The target is a glutathione-dependent thiol reductase: MILYGIANCDTVRKAKKLLEQAAHPFRFHDFRKEGLTPTMIQAWLAYADYSQLINKRSTTWKGLNESEQQAIESQDLERVCQHPTLIKRPLLDTGSKLLIGFNASEYQSL

The starting nanobody, numbered sequentially rather than by an antibody scheme: EVQLVESGGGVVQPGGSLRLSCAASGFTFHRIPMYWYRQAAGIERELIASILGSGYAKYVDSVKGRFTISRDNSENTMYLQMNSLRAEDTGLYYCASKRSRKEGGGYTAKEYWGQGTLVTVSS

This is the structural model for those sequences.
């Protein structure tokens, strides 16, 4: 399993705790330390729709001008990768499905 | 129901070109990633190109610079332009789509496949 997010995010800490408590082996990918690439986004799009990946409630999204927002909405993956905090957090790639955001019951049913 | 129908395969000499088409129906084409796979005799089916609804494309190394994937969202059709064809490009070419579904605790993909179109590269 690969858990994606940003280390200081509260929902990412909750997800890590549940995975550790259940002894699920996983690797953590920190977007700020290891980056975000178009290849990663394409891999997630095998499971989920593009709109499900983008956090439009984030301060990052609200800080973008209309031109930048339109580029993101038009799936400009290079632009998305310049702003990793646009990605909903956490993401858990289990190898068979993708969990988007934190829901304790979804993590507990793994 | 979801249907994917390939066309445009045939026999071509090395160095030649072919354009494959994949007509899609039964889903919202413009938001969905589309894929080309190929299968040579005795080998597992391999992904060779993918394209997002936006037109963002990705290729495996063996076809980069020779093949171009494209889509026409108004016609619900994906294309594969194959140039500089080689004998090793011979095989069945499949278009595919993966649609997300939320089932229980997450998002999964349901795969849809066409029947394939044969490309034969021989002198």
């Amino acid at each position: 399993m690969i858990l994606y997010g940003i280390a200081n995010c509260d929902t990412v800490r909750k997800a890590k705790k549940l995975l550790e408590q259940a002894a699920h082996p996983f690797r953590f990918h920190d977007f700020r330390k290891e980056g975000l690439t178009p290849t990663m986004i394409q891999a997630w799009l095998a499971y989920a729709d593009y709109s499900q990946l983008i956090n439009k409630r984030s301060t990052t999204w609200k800080g973008l001008n209309e031109s930048e927002q339109q580029a993101i909405e038009s799936q400009d993956l290079e632009r998305v990768c310049q702003h990793p905090t646009l990605i909903k957090r956490p993401l858990l790639d289990t190898g068979s499905k993708l969990l988007i955001g934190f829901n304790a019951s979804e993590y507990q049913s793994l | 129901e979801v249907q994917l129908v390939e066309s445009g395969g045939g026999v071509v000499q090395p160095g030649g070109s072919l354009r494959l088409s994949c007509a899609a129906s039964g889903f919202t084409f413009h938001r969905i990633p589309m894929y080309w796979y190929r299968q040579a005799a005795g080998i597992e089916r391999e992904l060779i190109a993918s394209i997002l609804g936006s037109g963002y494309a990705k290729y495996v190394d063996s076809v980069k610079g020779r093949f171009t994937i494209s889509r026409d969202n108004s016609e619900n059709t994906m294309y594969l332009q194959m140039n500089s064809l080689r004998a090793e490009d011979t095989g069945l070419y499949y278009c595919a789509s993966k649609r997300s579904r939320k089932e229980g605790g997450g998002y999964t993909a349901k795969e849809y496949w066409g029947q394939g179109t044969l490309v034969t590269v021989s002198s």

All structures and outcomes here were computed, not measured.

After Y56N in CDR2 and A109V in CDR3, the nanobody was predicted to bind more loosely. Neither this variant nor the starting design could be placed reliably on the target, so contacts could not explain the drop. The starting design remained the reference, the best design so far and the base for the next variant.

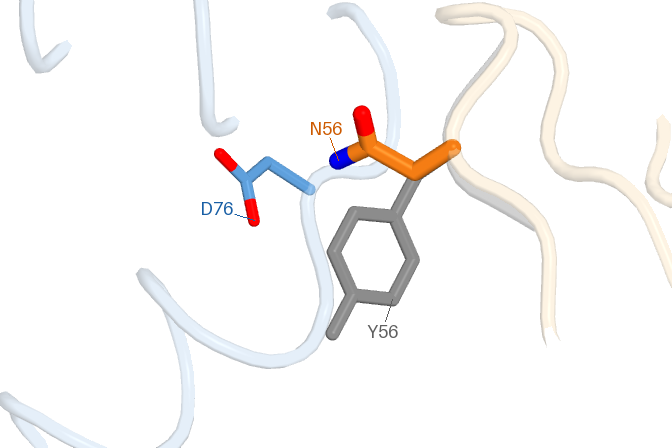
Y56N near target Asp76, with the old binder laid onto the new pose, the old side chain gray, the new one orange and target residues blue. Only one of the repeated predictions is pictured each time, with dashes for its possible hydrogen bonds; the text follows the consensus of the predictions, so the two can differ.

Introducing K58L in CDR2 gave an improvement in predicted binding. The nanobody now had a well-defined position, with Leu58 resting against target Pro38 and Gln42. A hydrophobic leucine plausibly suited the proline ring better than a lysine, whose charge is costly to shield from water. This variant became the reference.

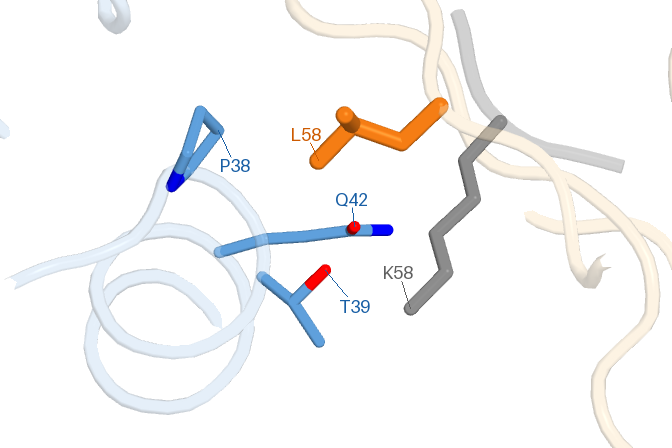
K58L beside target Pro38, Thr39 and Gln42.

In silico, Y56K with L58N sharply lowered affinity for the target. Binder Tyr56 had leaned on target Leu77, and Leu58 on target Pro38 and Gln42, but the variant had no dependable placement. Putting charged and polar groups against this partly greasy patch was the likely problem, and both changes were dropped.

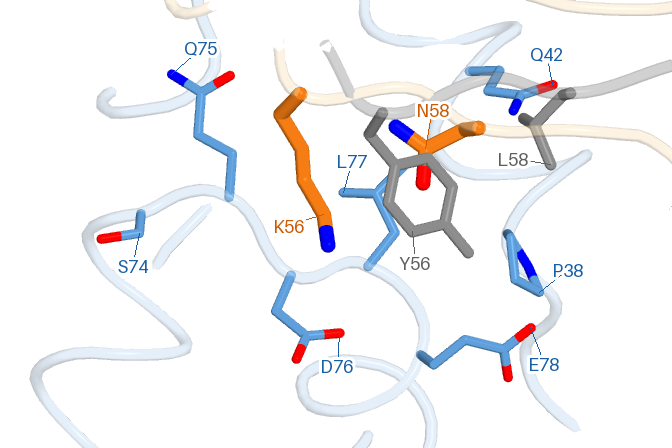
Y56K and L58N with target Pro38, Gln42 and the stretch from Ser74 to Glu78.

The prediction for R31N in CDR1 was roughly affinity-neutral. Binder Arg31 had only grazed target Asp49, and asparagine found no lasting partner. Opposite charges near each other can look important, but this pair apparently contributed little. The reference kept its arginine.

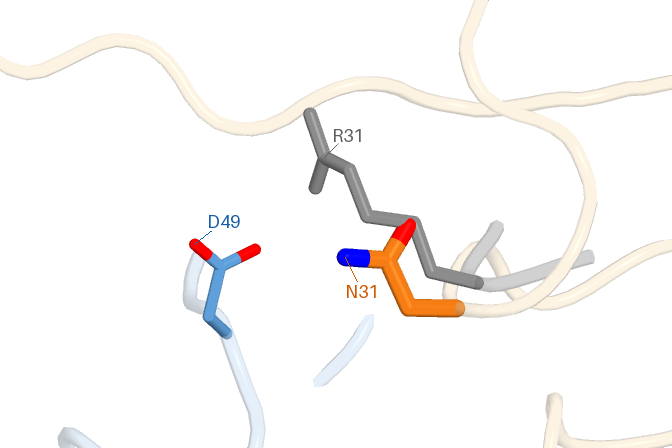
R31N near target Asp49.

Consider G105A with Y107V, both in CDR3. The pair badly hurt predicted binding. The backbone of binder Gly105 had hydrogen-bonded to target Lys97, while Tyr107 had nestled against target Tyr47, Gln52 and Ile100 and paired its backbone with target Leu98. The variant could not be positioned with confidence and was discarded. Valine was probably too small to replace the ring, though the alanine may also have mattered.

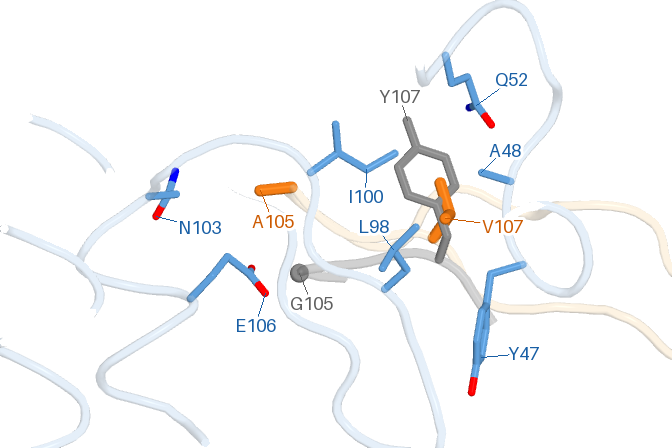
Y107V and G105A among target residues including Tyr47, Gln52, Leu98 and Ile100.

After L52Q and G105R, the nanobody was expected to bind far more loosely. Binder Leu52 in CDR2 had sat against target Leu45, Gln75 and Leu77, and no clear binding arrangement survived the changes. A polar amide is a plausible misfit between leucines, but the bulky arginine replacing binder Gly105 could share the blame. The reference stood.

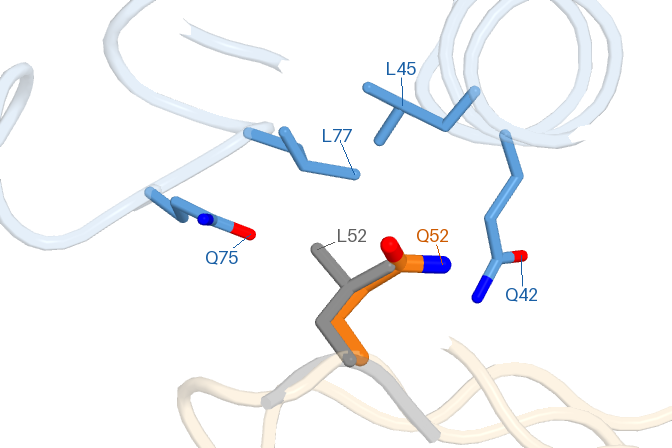
L52Q with target Gln42, Leu45, Gln75 and Leu77.

Bringing K98F and A109R into CDR3 produced a gain in computed binding. Binder Phe98 touched target Ala46, as the lysine had. Arg109 kept alanine's contact with target Tyr47 and also reached target Ala46, while the backbone of binder Gly105 gained a hydrogen bond to target Glu106. The long arginine may have helped by covering more surface, although neither change was tested alone. Both were carried forward.

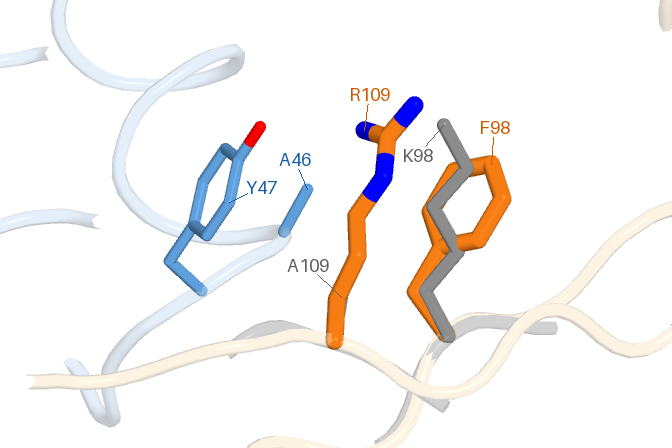
A109R and K98F beside target Ala46 and Tyr47.

In the computed comparison, G53T with G106V raised affinity. Binder Thr53 hydrogen-bonded to target Gln75, which glycine had only brushed, and Val106 turned glancing contacts with target Lys97, Leu99 and Glu106 into close packing. Elsewhere, binder Ser100 settled against target Tyr47, binder Tyr107 against target Leu98, and binder Gly105 paired backbones with target Ile100, while binder Leu58 left target Gln42. Replacing flexible glycines may have steadied the loops as well as filling gaps. This variant became the reference.

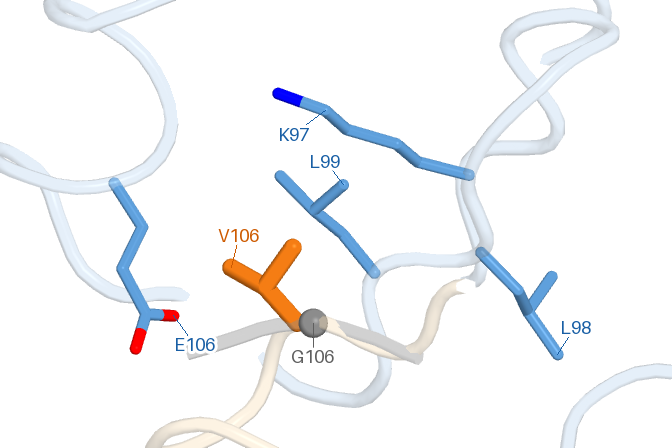
G106V with target Lys97, Leu98, Leu99 and Glu106.

T108H with R109E was predicted to be strongly affinity-reducing. Binder Thr108 had lain against target Lys97, and Arg109 against target Ala46 and Tyr47, whereas the variant's position was uncertain. Glutamate is shorter than arginine and its negative charge is less suited to an aromatic face, which may explain part of the loss. Neither change was kept.

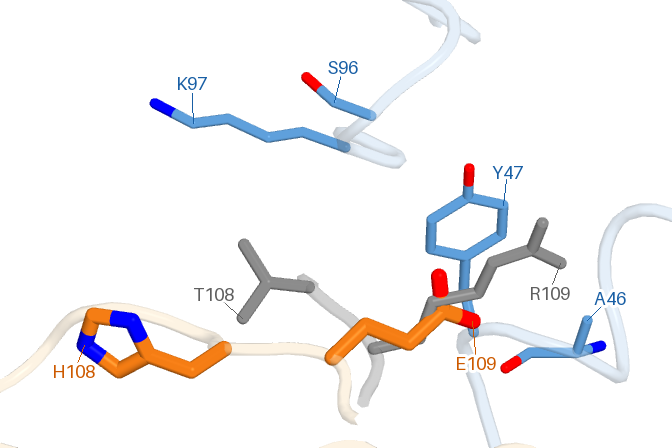
R109E and T108H laid onto the earlier design's pose, near target Ala46, Tyr47, Ser96 and Lys97.

Let's talk about S54G in CDR2. It hurt modelled binding. Binder Ser54 had fitted against target Gln75 and hydrogen-bonded to it through both backbone and side chain. Glycine hardly reached that residue, and renewed contact between binder Leu58 and target Gln42 did not compensate. Since this change came alone, the serine clearly mattered, probably through its hydroxyl and its lower flexibility. It stayed in the reference.

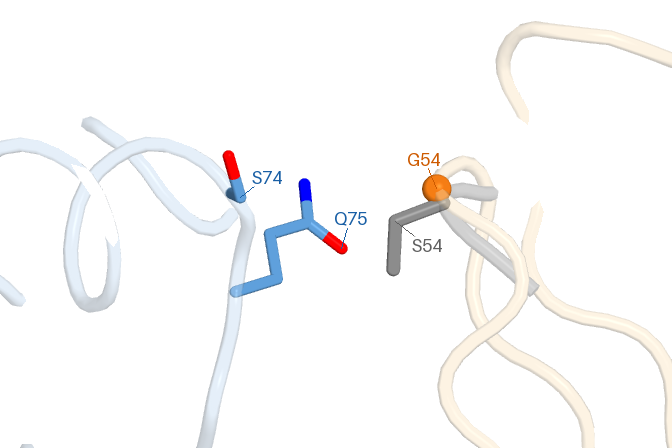
S54G beside target Ser74 and Gln75.

After L58V and T108L, predicted binding was much looser. Binder Leu58 had spanned target Pro38 and Leu77, whereas the shorter valine met Pro38 and Gln42. Binder Leu108 touched target Lys97 just as threonine had. Losing the reach to target Leu77 was the more visible explanation, though the two changes were not separated. The variant was set aside.

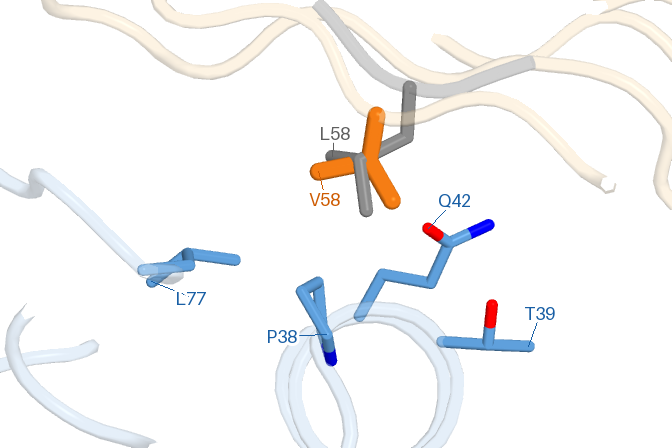
L58V with target Pro38, Thr39, Gln42 and Leu77.

Introducing S54G, V106G and R109A brought a steep decline in predicted binding. Binder Gly54 lost the hydrogen bonds to target Gln75, Gly106 only skimmed target Lys97 through Leu99, and Ala109 held target Tyr47 but not Ala46. Among other shifts, the backbone bond between binder Gly105 and target Ile100 disappeared. Trimming side chains seemed to unsettle their neighbors too, and the reference was unchanged.

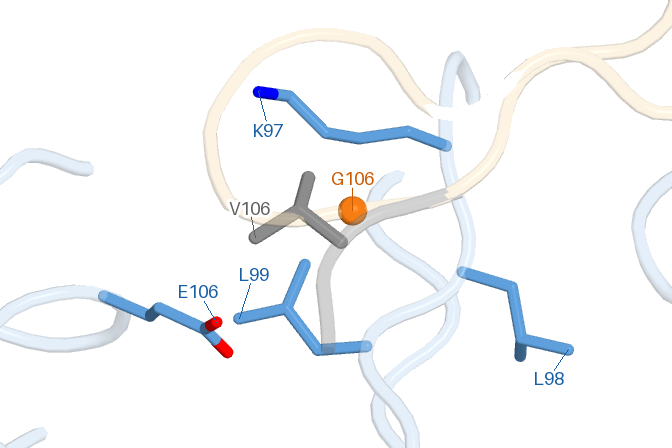
V106G near target Lys97, Leu98, Leu99 and Glu106.

In silico, the CDR3 changes F98N, K102R and G105N raised affinity. Binder Asn105 preserved glycine's backbone bonds to target Ile100 and Glu106 and added a side-chain hydrogen bond to that glutamate. Binder Asn98 still met target Ala46, and Arg102 stayed at the fringe of target Gln52, like the lysine before it. An amide donating to a carboxylate was the likeliest source of the gain, but was not isolated. All three changes entered the reference.

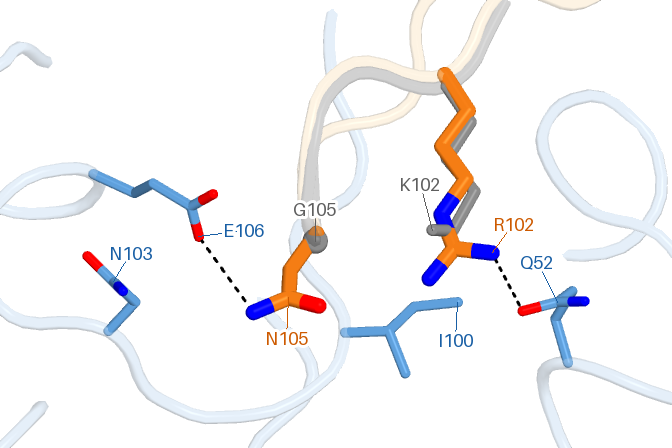
G105N and K102R with target Gln52, Ile100, Asn103 and Glu106.

The computed verdict on Y56L with G104H was strongly affinity-reducing. Binder Tyr56 had covered target Gln75, Asp76 and Leu77, while Gly104 in CDR3 had just brushed target Glu106. The variant had no trustworthy placement and was dropped. Leucine may have been a poor substitute for the broad ring, or histidine may have strained a loop that relied on glycine's freedom.

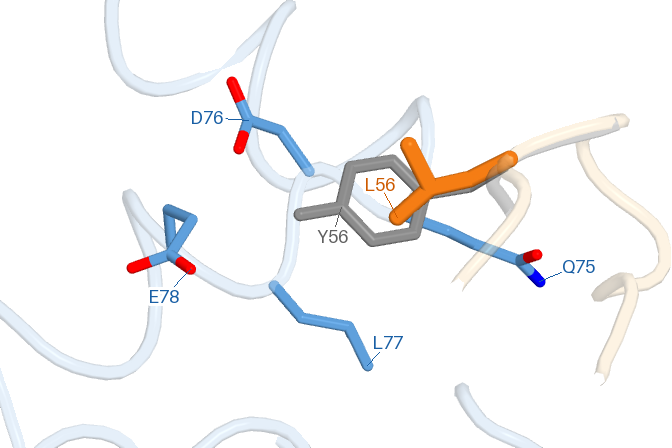
Y56L laid onto the earlier design's pose, beside target Gln75 through Glu78.

Now take L58F with R102H. The pair greatly weakened predicted binding. Binder Phe58 touched target Pro38 and Gln42 but gave up Leu77, as valine had, and His102 lost arginine's faint contact with target Gln52. Both a smaller and a larger hydrophobe had now missed target Leu77, suggesting that leucine's shape mattered, though each came with a second change. The reference stayed as it was.

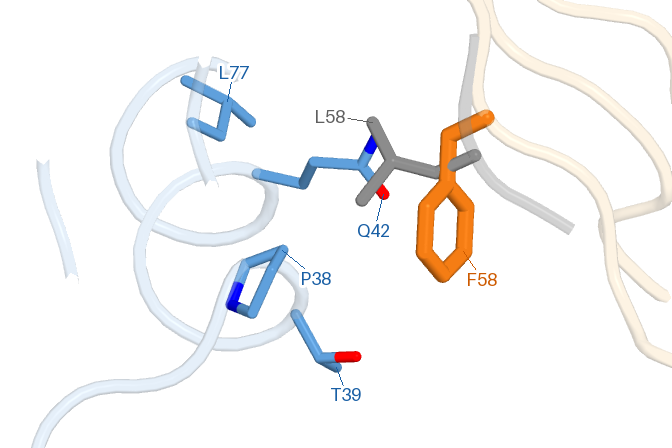
L58F with target Pro38, Thr39, Gln42 and Leu77.

After S54G, N105G and T108V, the nanobody was predicted to bind far more weakly. Binder Ser54 had hydrogen-bonded to target Ser74 and Gln75, Asn105 to target Ile100 and Glu106, and Thr108 had rested on target Lys97. No reliable arrangement remained, perhaps because polar anchors were removed from CDR2 and CDR3 at once. None of these changes was retained.

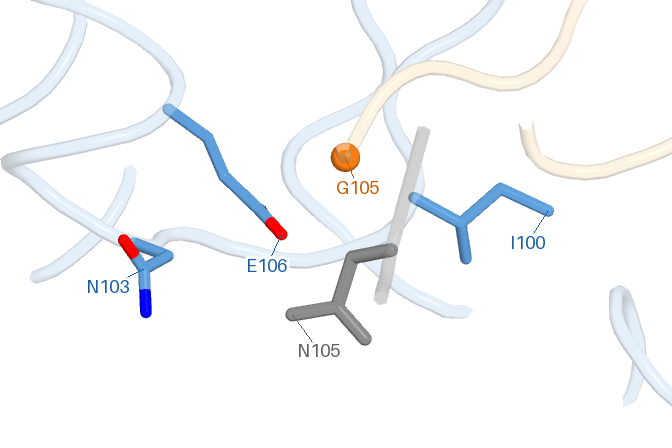
N105G laid onto the earlier design's pose, near target Ile100, Asn103 and Glu106.

Putting in R102P and V106G led to a large fall in modelled binding. Binder Pro102 lost the marginal contact with target Gln52, and Gly106 only grazed the strand that valine had pressed against. Binder Leu58 also slipped off target Leu77, and binder Ser100 no longer packed against target Tyr47. The missing valine probably contributed, and proline may have reshaped the loop. The reference held.

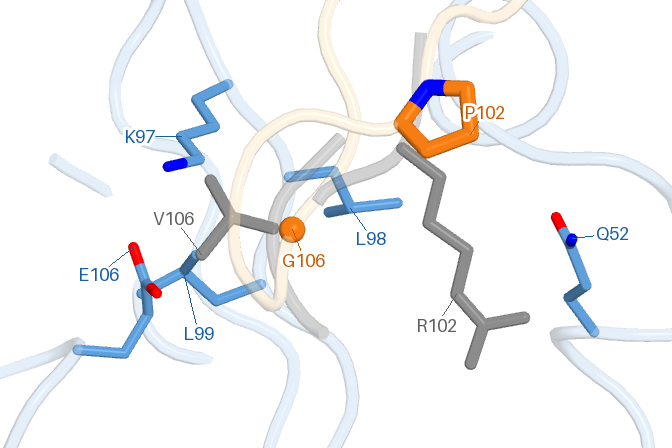
V106G and R102P with target Gln52, Lys97, Leu98, Leu99 and Glu106.

In the calculations, R31L with S50D lowered affinity. Binder Leu31 lost the slight contact with target Asp49, while Asp50 in CDR2 touched and hydrogen-bonded to target Gln42 as serine had. Binder Leu58 also picked up that glutamine, so the contacts did not explain the decline. Because replacing Arg31 had been tolerated earlier, the cost of partly burying aspartate's charge was a reasonable guess. Both changes were dropped.

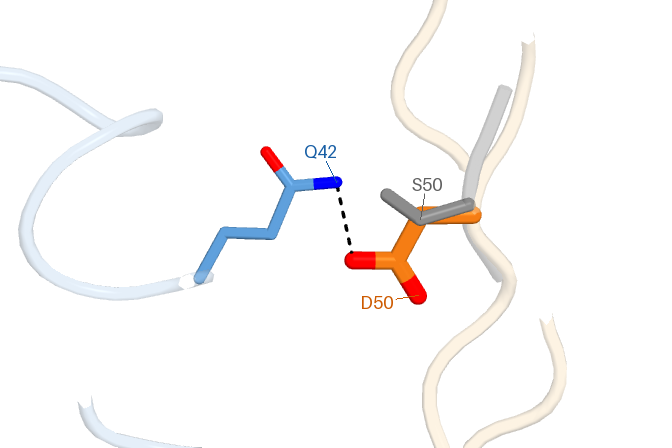
S50D beside target Gln42.

The best design overall was the variant that introduced F98N, K102R and G105N. It differed from the start by G53T, K58L, K98N, K102R, G105N, G106V and A109R, had a confidently modelled interface, and was predicted to bind far better.

Its sequence: EVQLVESGGGVVQPGGSLRLSCAASGFTFHRIPMYWYRQAAGIERELIASILTSGYALYVDSVKGRFTISRDNSENTMYLQMNSLRAEDTGLYYCASNRSRREGNVYTRKEYWGQGTLVTVSS

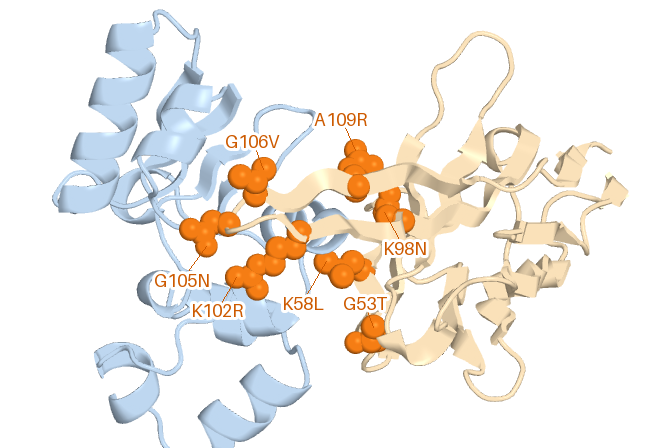
The whole final complex, with the target pale blue, the binder pale orange and side chains that differ from the start as orange spheres.

Against this target, the predictions favor a binder that grips with both CDR2 and CDR3. In CDR2, they favor leucines at 52 and 58 and a tyrosine at 56, gathered around target Leu77 and extending to target Leu45 and Pro38. Beside them belong small hydroxyl-bearing side chains: Ser50 for target Gln42, Thr53 for target Gln75, and Ser54 for target Gln75 and the backbone of Ser74.

In CDR3, they favor backbone pairing with target Leu98 and Ile100, supported by an amide at 105 for target Glu106, a compact hydrophobe at 106 against target Lys97 and Leu99, and an aromatic ring at 107 against target Tyr47, Gln52 and Ile100. Binder Thr108 on target Lys97, Ser100 on target Tyr47, and Arg109 across target Ala46 and Tyr47 complete that surface. Binder positions 31 and 102 had little direct role, and 98 reached target Ala46 with quite different side chains.

The predictions argue against glycine at binder positions 54 or 106, polar replacements in the hydrophobic CDR2 cluster, resizing Leu58, removing the rings of Tyr56 or Tyr107, and negative charge at 50 or 109. Most of these lessons came from combined changes, so the firmest are those tested alone: leucine over lysine at 58, and serine over glycine at 54.